# Side-chain recognition between an antibody Fv and a plant thioredoxin

The starting design is an antibody Fv modelled against a thioredoxin from a flowering plant, where it covers an exposed loop and the neighbouring strands and helices.

Target: MLVEVRMMGVLVSSPTTLVGQDLSMVVDFTASWCPPCRLIAPFLAELAKKLPQVIFVKVDVDELKQVASDWAIEAMPTFKFLREGKIIDTVVGAKKEELEATIAKHVSTA

Starting design: VH: EVQLVESGGGLVQPGGSLRLSCAASGYTFRIYSIHWVRQAPGKGLEWIGGILIFINMKIFSPKFKGRFTISADTSKNTAYLQMNSLRAEDTAVYYCARARRFDYLDYWGQGTLVTVSS VL: DIQMTQSPSSLSASVGDRVTITCRASSSVSDLYVHWYQQKPGKAPKLLIYSASNLESGVPSRFSGSRSGTDFTLTISSLQPEDFATYYCQQTRSGGTFGQGTKVEIK

Predicted starting complex, target first:
Amino acid sequence: MLVEVRMMGVLVSSPTTLVGQDLSMVVDFTASWCPPCRLIAPFLAELAKKLPQVIFVKVDVDELKQVASDWAIEAMPTFKFLREGKIIDTVVGAKKEELEATIAKHVSTA
Amino acid sequence: EVQLVESGGGLVQPGGSLRLSCAASGYTFRIYSIHWVRQAPGKGLEWIGGILIFINMKIFSPKFKGRFTISADTSKNTAYLQMNSLRAEDTAVYYCARARRFDYLDYWGQGTLVTVSS
Amino acid sequence: DIQMTQSPSSLSASVGDRVTITCRASSSVSDLYVHWYQQKPGKAPKLLIYSASNLESGVPSRFSGSRSGTDFTLTISSLQPEDFATYYCQQTRSGGTFGQGTKVEIK
């Protein structure tokens, strides 16, 4: 499931879709001007359909500069993997195979 | 029914620290953000900051970044405001509020008074 | 951050009067991110209008909101005794900045 974060909080179209406290999350730090980000976007959309137990969160680094700085984001796209609000892994760049492998690593430990 | 209840206010000396709590009920805690807003006696509303709980994402008014921190405990459905290096001008009623889409604050607690005085 | 300059700081009006309160944003901000709150003495603020023009559930239809350029307006079409309160606008596009408030007193 894909969720987009905006200033001060979350743009959630359906809050009831964020159920469960053990959900694995993938935070995509992205920018509209970023060609690799646009290239991987269709792949992420397909992953979100295939993996309903994984929440894909989109953070635009230009909209949320304070957050990007606080999370030490230096390149786009950067994927932070979270469990219960804690960062447990990172993938830098539009690396489809590495992203899938990292998701499989963390989702299968449920 | 959605409820937010602040607690932990009281009298503290300048330079001291205080932690406020915001106990939430009646909704799924982790999928909404919680924001802290304060109001000095006879003054207007001032946004302090907020936390998007499910990814532990925080944002602060530049005025408070560094002195105040926000956290949440999903096992207790509670958000916290840790205030450090308190000054007399921090005397205020402190509210927690839940944000909806586009960050409008649809539910507010009753507020808790913090008095910073020697 | 975007500043919200609210005017007037206070006003007095009679029951039945049309009351208009304005917030001016220091730079362009989408309607989506401007909201209005009512606060009665000794009480927490209450959401009136979200995203410039949408009435929150339970808010009387005499309240309305609109935008012209960078000016956002709250209107009370026929002031009632229970509308004695302080009103705040808020922008949430860049930080969560509130206007300074408008105290409405009934003559």

Numbering is sequential along each chain. Binder residues carry a VH or VL label, and unlabelled residues belong to the target. All structures and effects on binding are computed estimates, and none has been measured.

CDR-H2 lays VH Leu52, Phe54, Ile55 and Met57 over a nonpolar surface that includes target Val5, Val10, Met25, Val67 and Trp71. CDR-H1 rests against the helix bearing Pro15 and Leu18, while CDR-H3 meets the loop running from Met7 to Val12. Salt bridges join VH Lys65 to Asp70 and VL Arg93 to Glu63. Each mutant is compared with the baseline, the best design up to that point.

1. VH Asp103Asn alters a CDR-H3 residue that hydrogen-bonds to the backbone of Gly9. The mutant ranks lower, and its position on the target becomes uncertain. Asparagine is similar in shape but neutral, so the charged carboxylate may be the better partner for this loop.

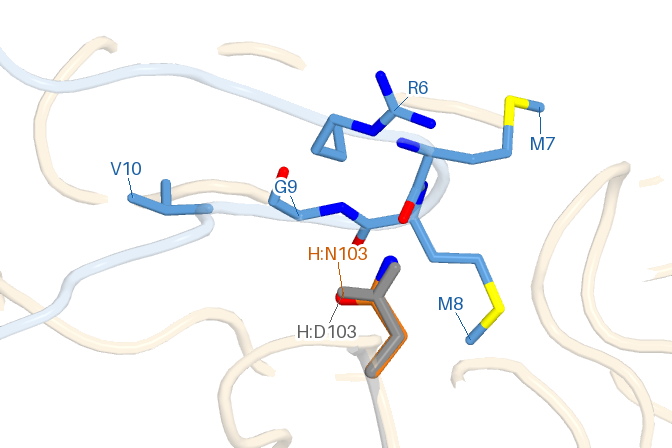
VH Asp103Asn is overlaid on the baseline pose beside target Arg6 through Val10, with the old side chain gray, the new one orange and target residues blue. Throughout, dashed lines are the polar contacts of just the one model drawn; the description keeps to bonds found in a majority of the models.

2. VH Asp103His puts an imidazole in place of the same contact with Gly9. It scores below the baseline, with no reliable placement. Like asparagine, histidine can form hydrogen bonds but lacks the negative charge, which suggests that polarity alone is insufficient.

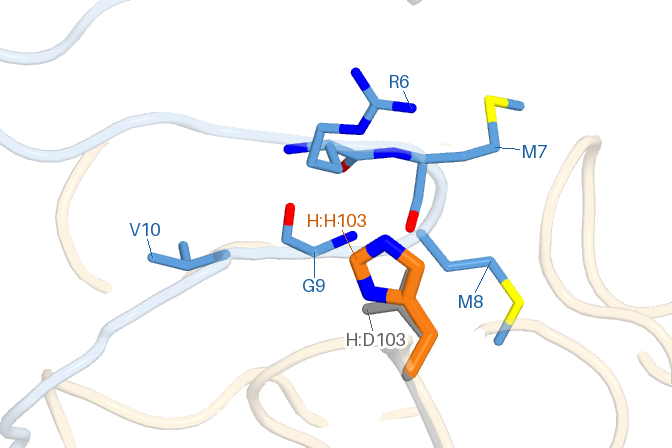
VH Asp103His is overlaid on the baseline pose near target Arg6 through Val10.

3. VH Ser33Met + Phe54Ala enlarges a CDR-H1 residue that grazes Met8 and removes a CDR-H2 ring lying against Val10 and Met25. The pair is predicted to destabilize the complex, and no dependable pose emerges. Crowding at the loop or loss of nonpolar packing could each be responsible.

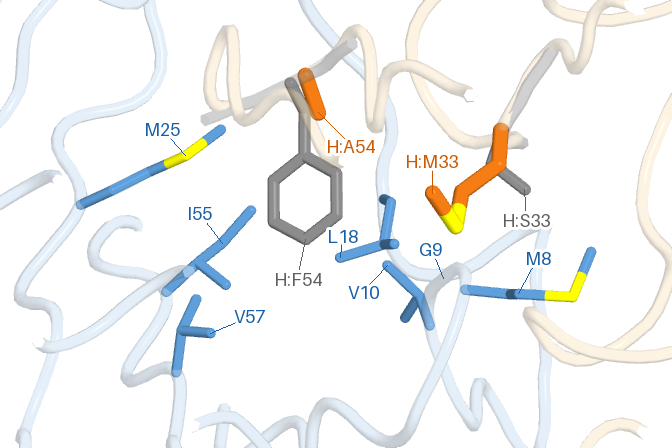
VH Ser33Met + Phe54Ala is overlaid on the baseline pose, with target Met8, Val10, Leu18 and Met25 among the residues drawn.

4. VH Phe54Met + Met57Ile changes that ring together with the methionine touching Val67 and Trp71. Weaker binding is predicted, and the docking is unresolved. Both replacements are hydrophobic, so shape probably matters on this surface, although neither swap can be blamed separately.

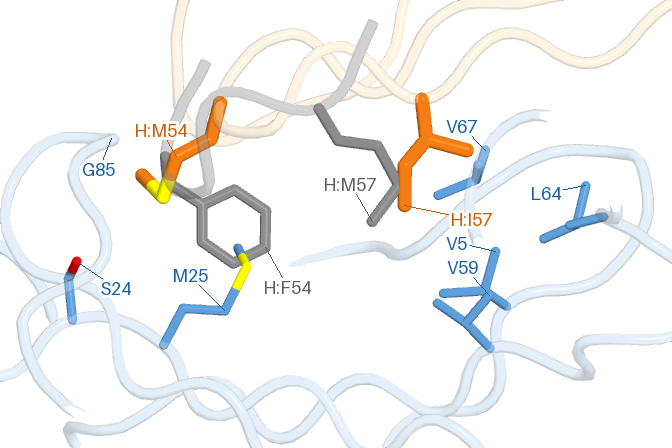
VH Phe54Met + Met57Ile is shown with target residues including Val5, Met25, Leu64 and Val67.

5. VL Gly96Thr adds a branched side chain where CDR-L3 just brushes Met8. This mutant ranks lower and has no trustworthy pose. So light a contact explains little, but the loop may need glycine's small size or backbone freedom.

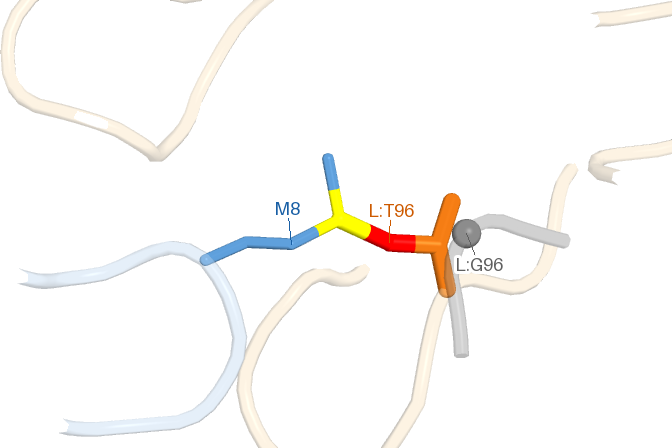
VL Gly96Thr is shown near target Met8.

6. VH Ser33Arg replaces the serine at the edge of Met8 with a long, positively charged residue. The result scores below the baseline, and its contacts cannot be assigned reliably. Both larger residues tried here accompany a loss, consistent with limited room against the target loop.

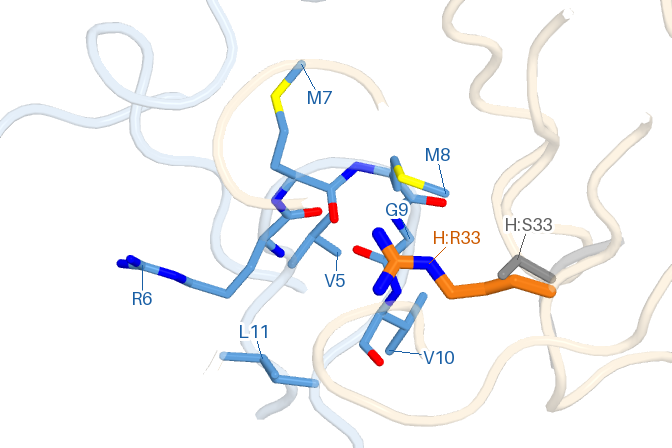
VH Ser33Arg is overlaid on the baseline pose beside target Val5 through Leu11.

7. VH Ile31Met straightens a branched CDR-H1 side chain that sits against Pro15 and Leu18. The mutant is predicted to bind more weakly, without a well-defined pose. Compact isoleucine may fit this helical surface better than flexible methionine, which has more freedom to lose on binding.

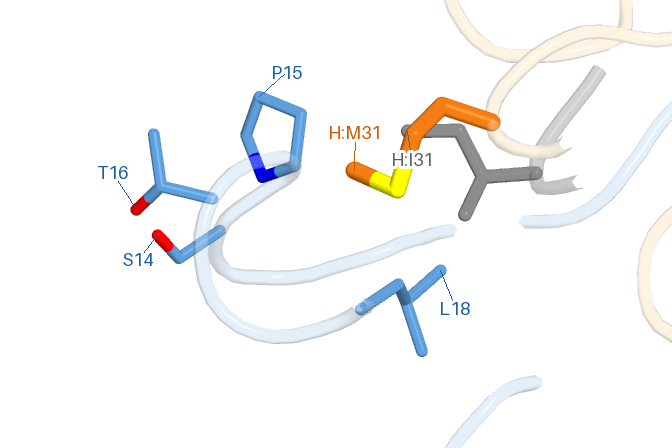
VH Ile31Met is shown with target Ser14, Pro15, Thr16 and Leu18.

8. VH Arg100Gly removes a CDR-H3 side chain that has no persistent contact with the target. The mutant ranks far higher and becomes the baseline. The glycine only skims Gly9, and VH Met57 loses touch with Trp71, so these changes do not account for the gain. Shedding bulk and positive charge may let CDR-H3 settle more comfortably: nearby VH Asp103 now lies against Met7 and Met8 and hydrogen-bonds to the backbone of Met8 as well as Gly9.

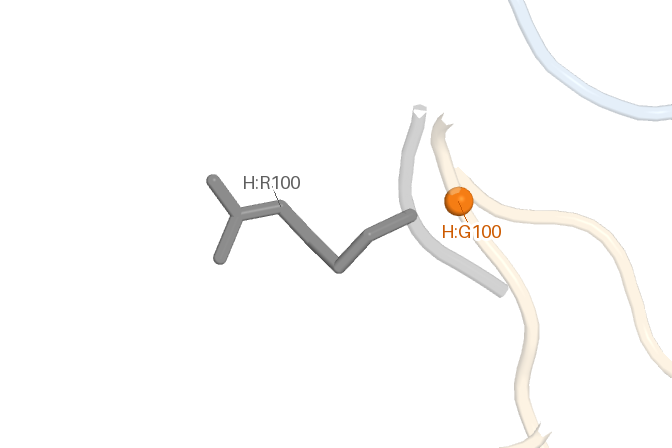
VH Arg100Gly is shown with no target residue close enough to be drawn.

9. VH Arg101Asn + Asp103Phe replaces the arginine resting on Leu11 and the aspartate bonded to the Met8 and Gly9 backbone. The pair is predicted to destabilize the complex greatly, leaving its arrangement uncertain. Phenylalanine cannot make those side-chain hydrogen bonds and asparagine has less reach than arginine, but this mutant does not separate the effects.

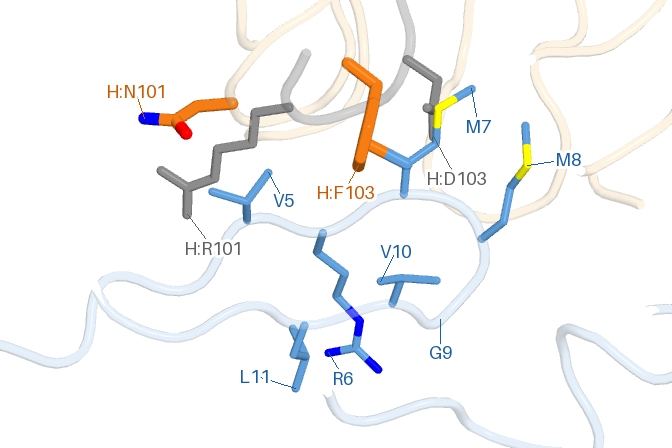
VH Arg101Asn + Asp103Phe is shown with target Val5 through Leu11.

10. VH Asp103Phe alone changes the residue touching Met7, Met8 and Gly9 while keeping VH Arg101. It scores far below the baseline, again without a credible pose. This swap is therefore enough for a large loss, probably because a bulky ring replaces a small charged group beside polar backbone atoms.

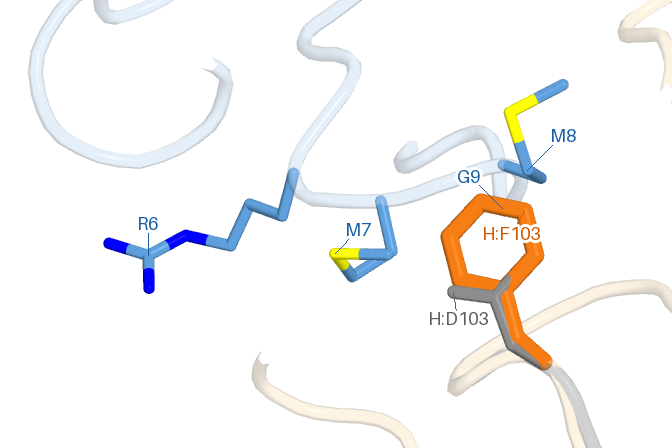
VH Asp103Phe is overlaid on the baseline pose near target Arg6 through Gly9.

11. VH Met57Ser + Ala99Met shortens the CDR-H2 residue now touching Met8 and Val67, and lengthens a CDR-H3 residue with no regular target contact. The pair is predicted to bind more tightly, and both swaps are carried forward.

The pose shifts. VH Ser57 keeps the Val67 contact and hydrogen-bonds to Trp71, while VH Met99 nestles against Met7 and Met8. CDR-H1 engages the loop: VH Ile31 forms a backbone-to-backbone hydrogen bond with Val10, VH Tyr32 meets Met8, and VH Ser33 bonds to the Met7 backbone. In exchange, VH His35 and VH Leu52 leave Met8, and VH Ile55 leaves target Val57. A hydroxyl suits tryptophan's ring NH, and a pliable methionine suits a nonpolar loop, but neither swap can be credited alone.

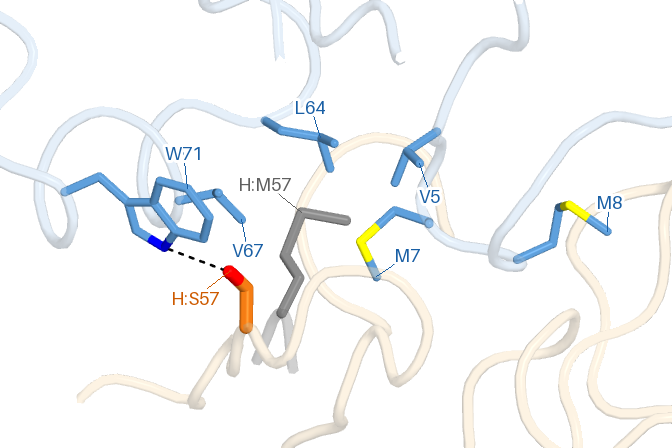
VH Met57Ser is shown with target residues including Met7, Met8, Val67 and Trp71.

12. VH Asp103Phe is made in the shifted pose, where the aspartate forms a salt bridge with Arg6. The mutant ranks far lower. The ring lies against Arg6 and Leu11, and VH His35 and VH Leu52 regain Met8. However, the salt bridge disappears, along with the VH Tyr32 contact with Met8 and the hydrogen bonds from VH Ser33 to the Met7 backbone and VH Arg30 to the Gln21 backbone. Added packing apparently cannot replace these interactions, and every substitute tried for this aspartate lacks its charge.

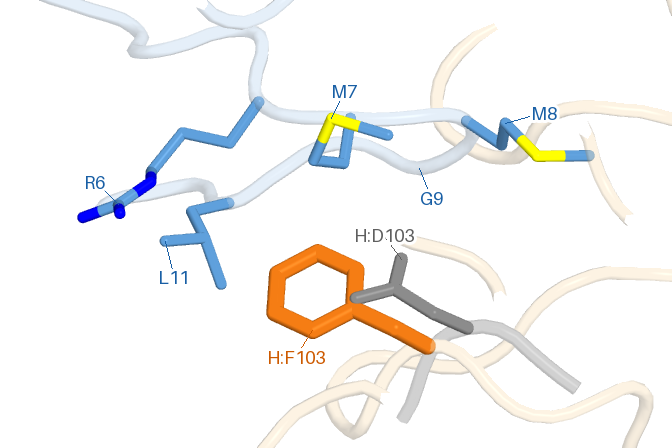
VH Asp103Phe is shown with target Arg6, Met7, Met8, Gly9 and Leu11.

13. VL Gly95Pro constrains CDR-L3 at a position in marginal contact with Met7. The swap is predicted to stabilize the complex and joins the baseline. Proline makes no lasting target contact itself, but VH Ile31 gains packing with Val10, VH Trp47 with Met7, and VH Ser57 with Trp71. The benefit is probably indirect, with a stiffer loop helping to position the adjacent VH surface.

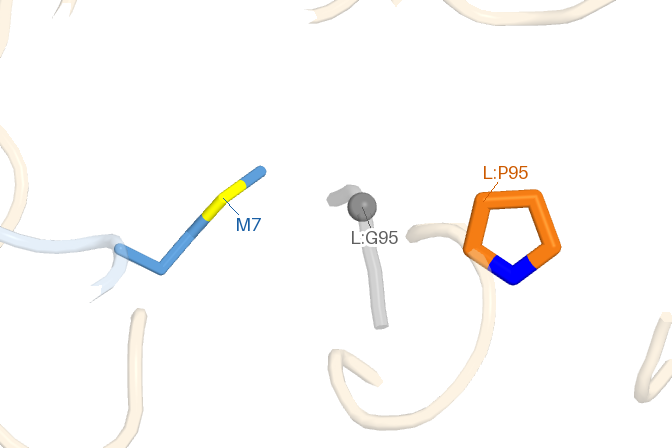
VL Gly95Pro is shown near target Met7.

14. VH Ser57Ile replaces the serine that touches Val67 and Trp71 and hydrogen-bonds to the latter. The mutant scores far below the baseline. Isoleucine touches both residues but cannot make the bond. Elsewhere, VH Ile31 loses Val10, VH Leu52 loses Met7, and VH Ile55 loses Val5. Its branched bulk may disturb the surrounding fit, which would also agree with the earlier double mutant containing isoleucine here.

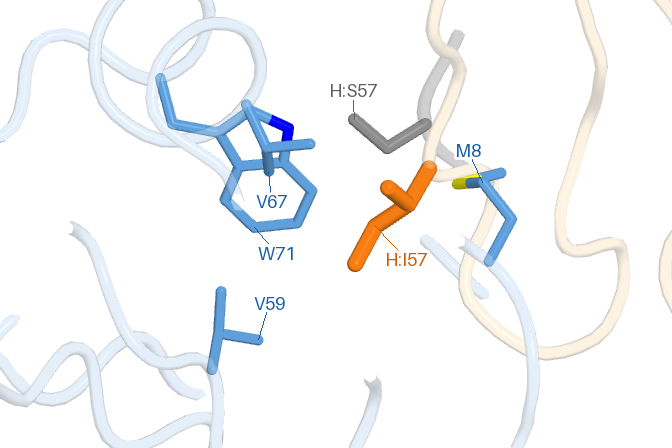
VH Ser57Ile is shown with target Met8, Val59, Val67 and Trp71.

15. VH Arg101Trp introduces an indole where arginine only lightly touches Met8 and Leu11. Much weaker binding is predicted, and the pose is no longer secure. The slight original contacts do not explain so large a loss, though a rigid ring may be hard to accommodate in CDR-H3.

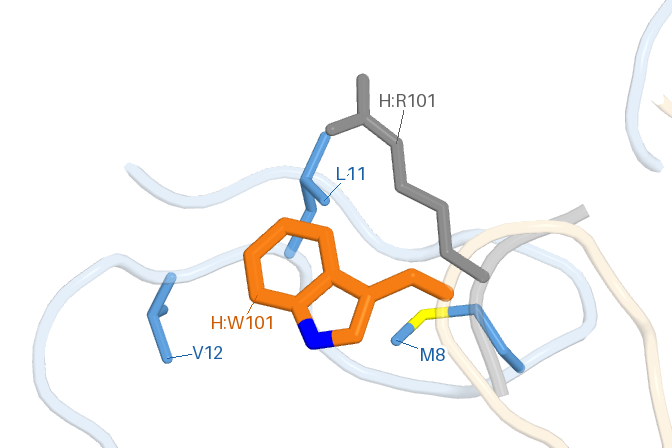
VH Arg101Trp is overlaid on the baseline pose near target Met8, Leu11 and Val12.

The best design overall combines VH Met57Ser + Ala99Met + Arg100Gly with VL Gly95Pro. It ranks far higher than the start, and its interface is predicted with confidence.

Final design: VH: EVQLVESGGGLVQPGGSLRLSCAASGYTFRIYSIHWVRQAPGKGLEWIGGILIFINSKIFSPKFKGRFTISADTSKNTAYLQMNSLRAEDTAVYYCARMGRFDYLDYWGQGTLVTVSS VL: DIQMTQSPSSLSASVGDRVTITCRASSSVSDLYVHWYQQKPGKAPKLLIYSASNLESGVPSRFSGSRSGTDFTLTISSLQPEDFATYYCQQTRSPGTFGQGTKVEIK

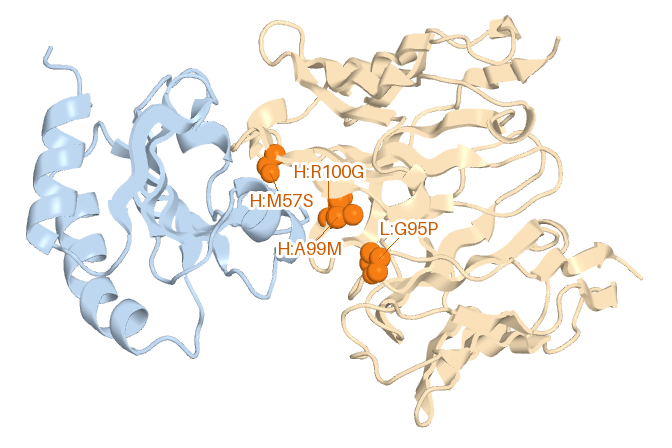
The final complex is shown with the target pale blue, the binder pale orange and the side chains that differ from the start as orange spheres.

The predictions favor a binder that surrounds the target's Met7 and Met8 with nonpolar surface while satisfying the loop's backbone. VH Met99 contacts both methionines, and VH His35, Trp47, Leu52 and Ile59 gather around Met7. A small serine at VH 33 and the backbone of VH Ile31 supply hydrogen bonds. Beside the loop, the preferred residues are a branched isoleucine at VH 31 for Pro15 and Leu18, an aromatic ring at VH 54 for Val10, Leu18 and Met25, and a small hydroxyl at VH 57 for Trp71. The evidence for the ring and for VH Met99 comes from paired swaps. The salt bridges from VH Lys65 to Asp70 and VL Arg93 to Glu63 persist, as does the backbone hydrogen bond from VH Phe60 to Gln66.

The predictions also favor aspartate at VH 103, although its partners vary between models and it ends up against Met7. Glycine at VH 100 and proline at VL 95 appear to help through loop shape. Changes to avoid are replacing that aspartate, enlarging VH Ser33 or VL Gly96, and placing methionine at VH 31, isoleucine at VH 57 or tryptophan at VH 101.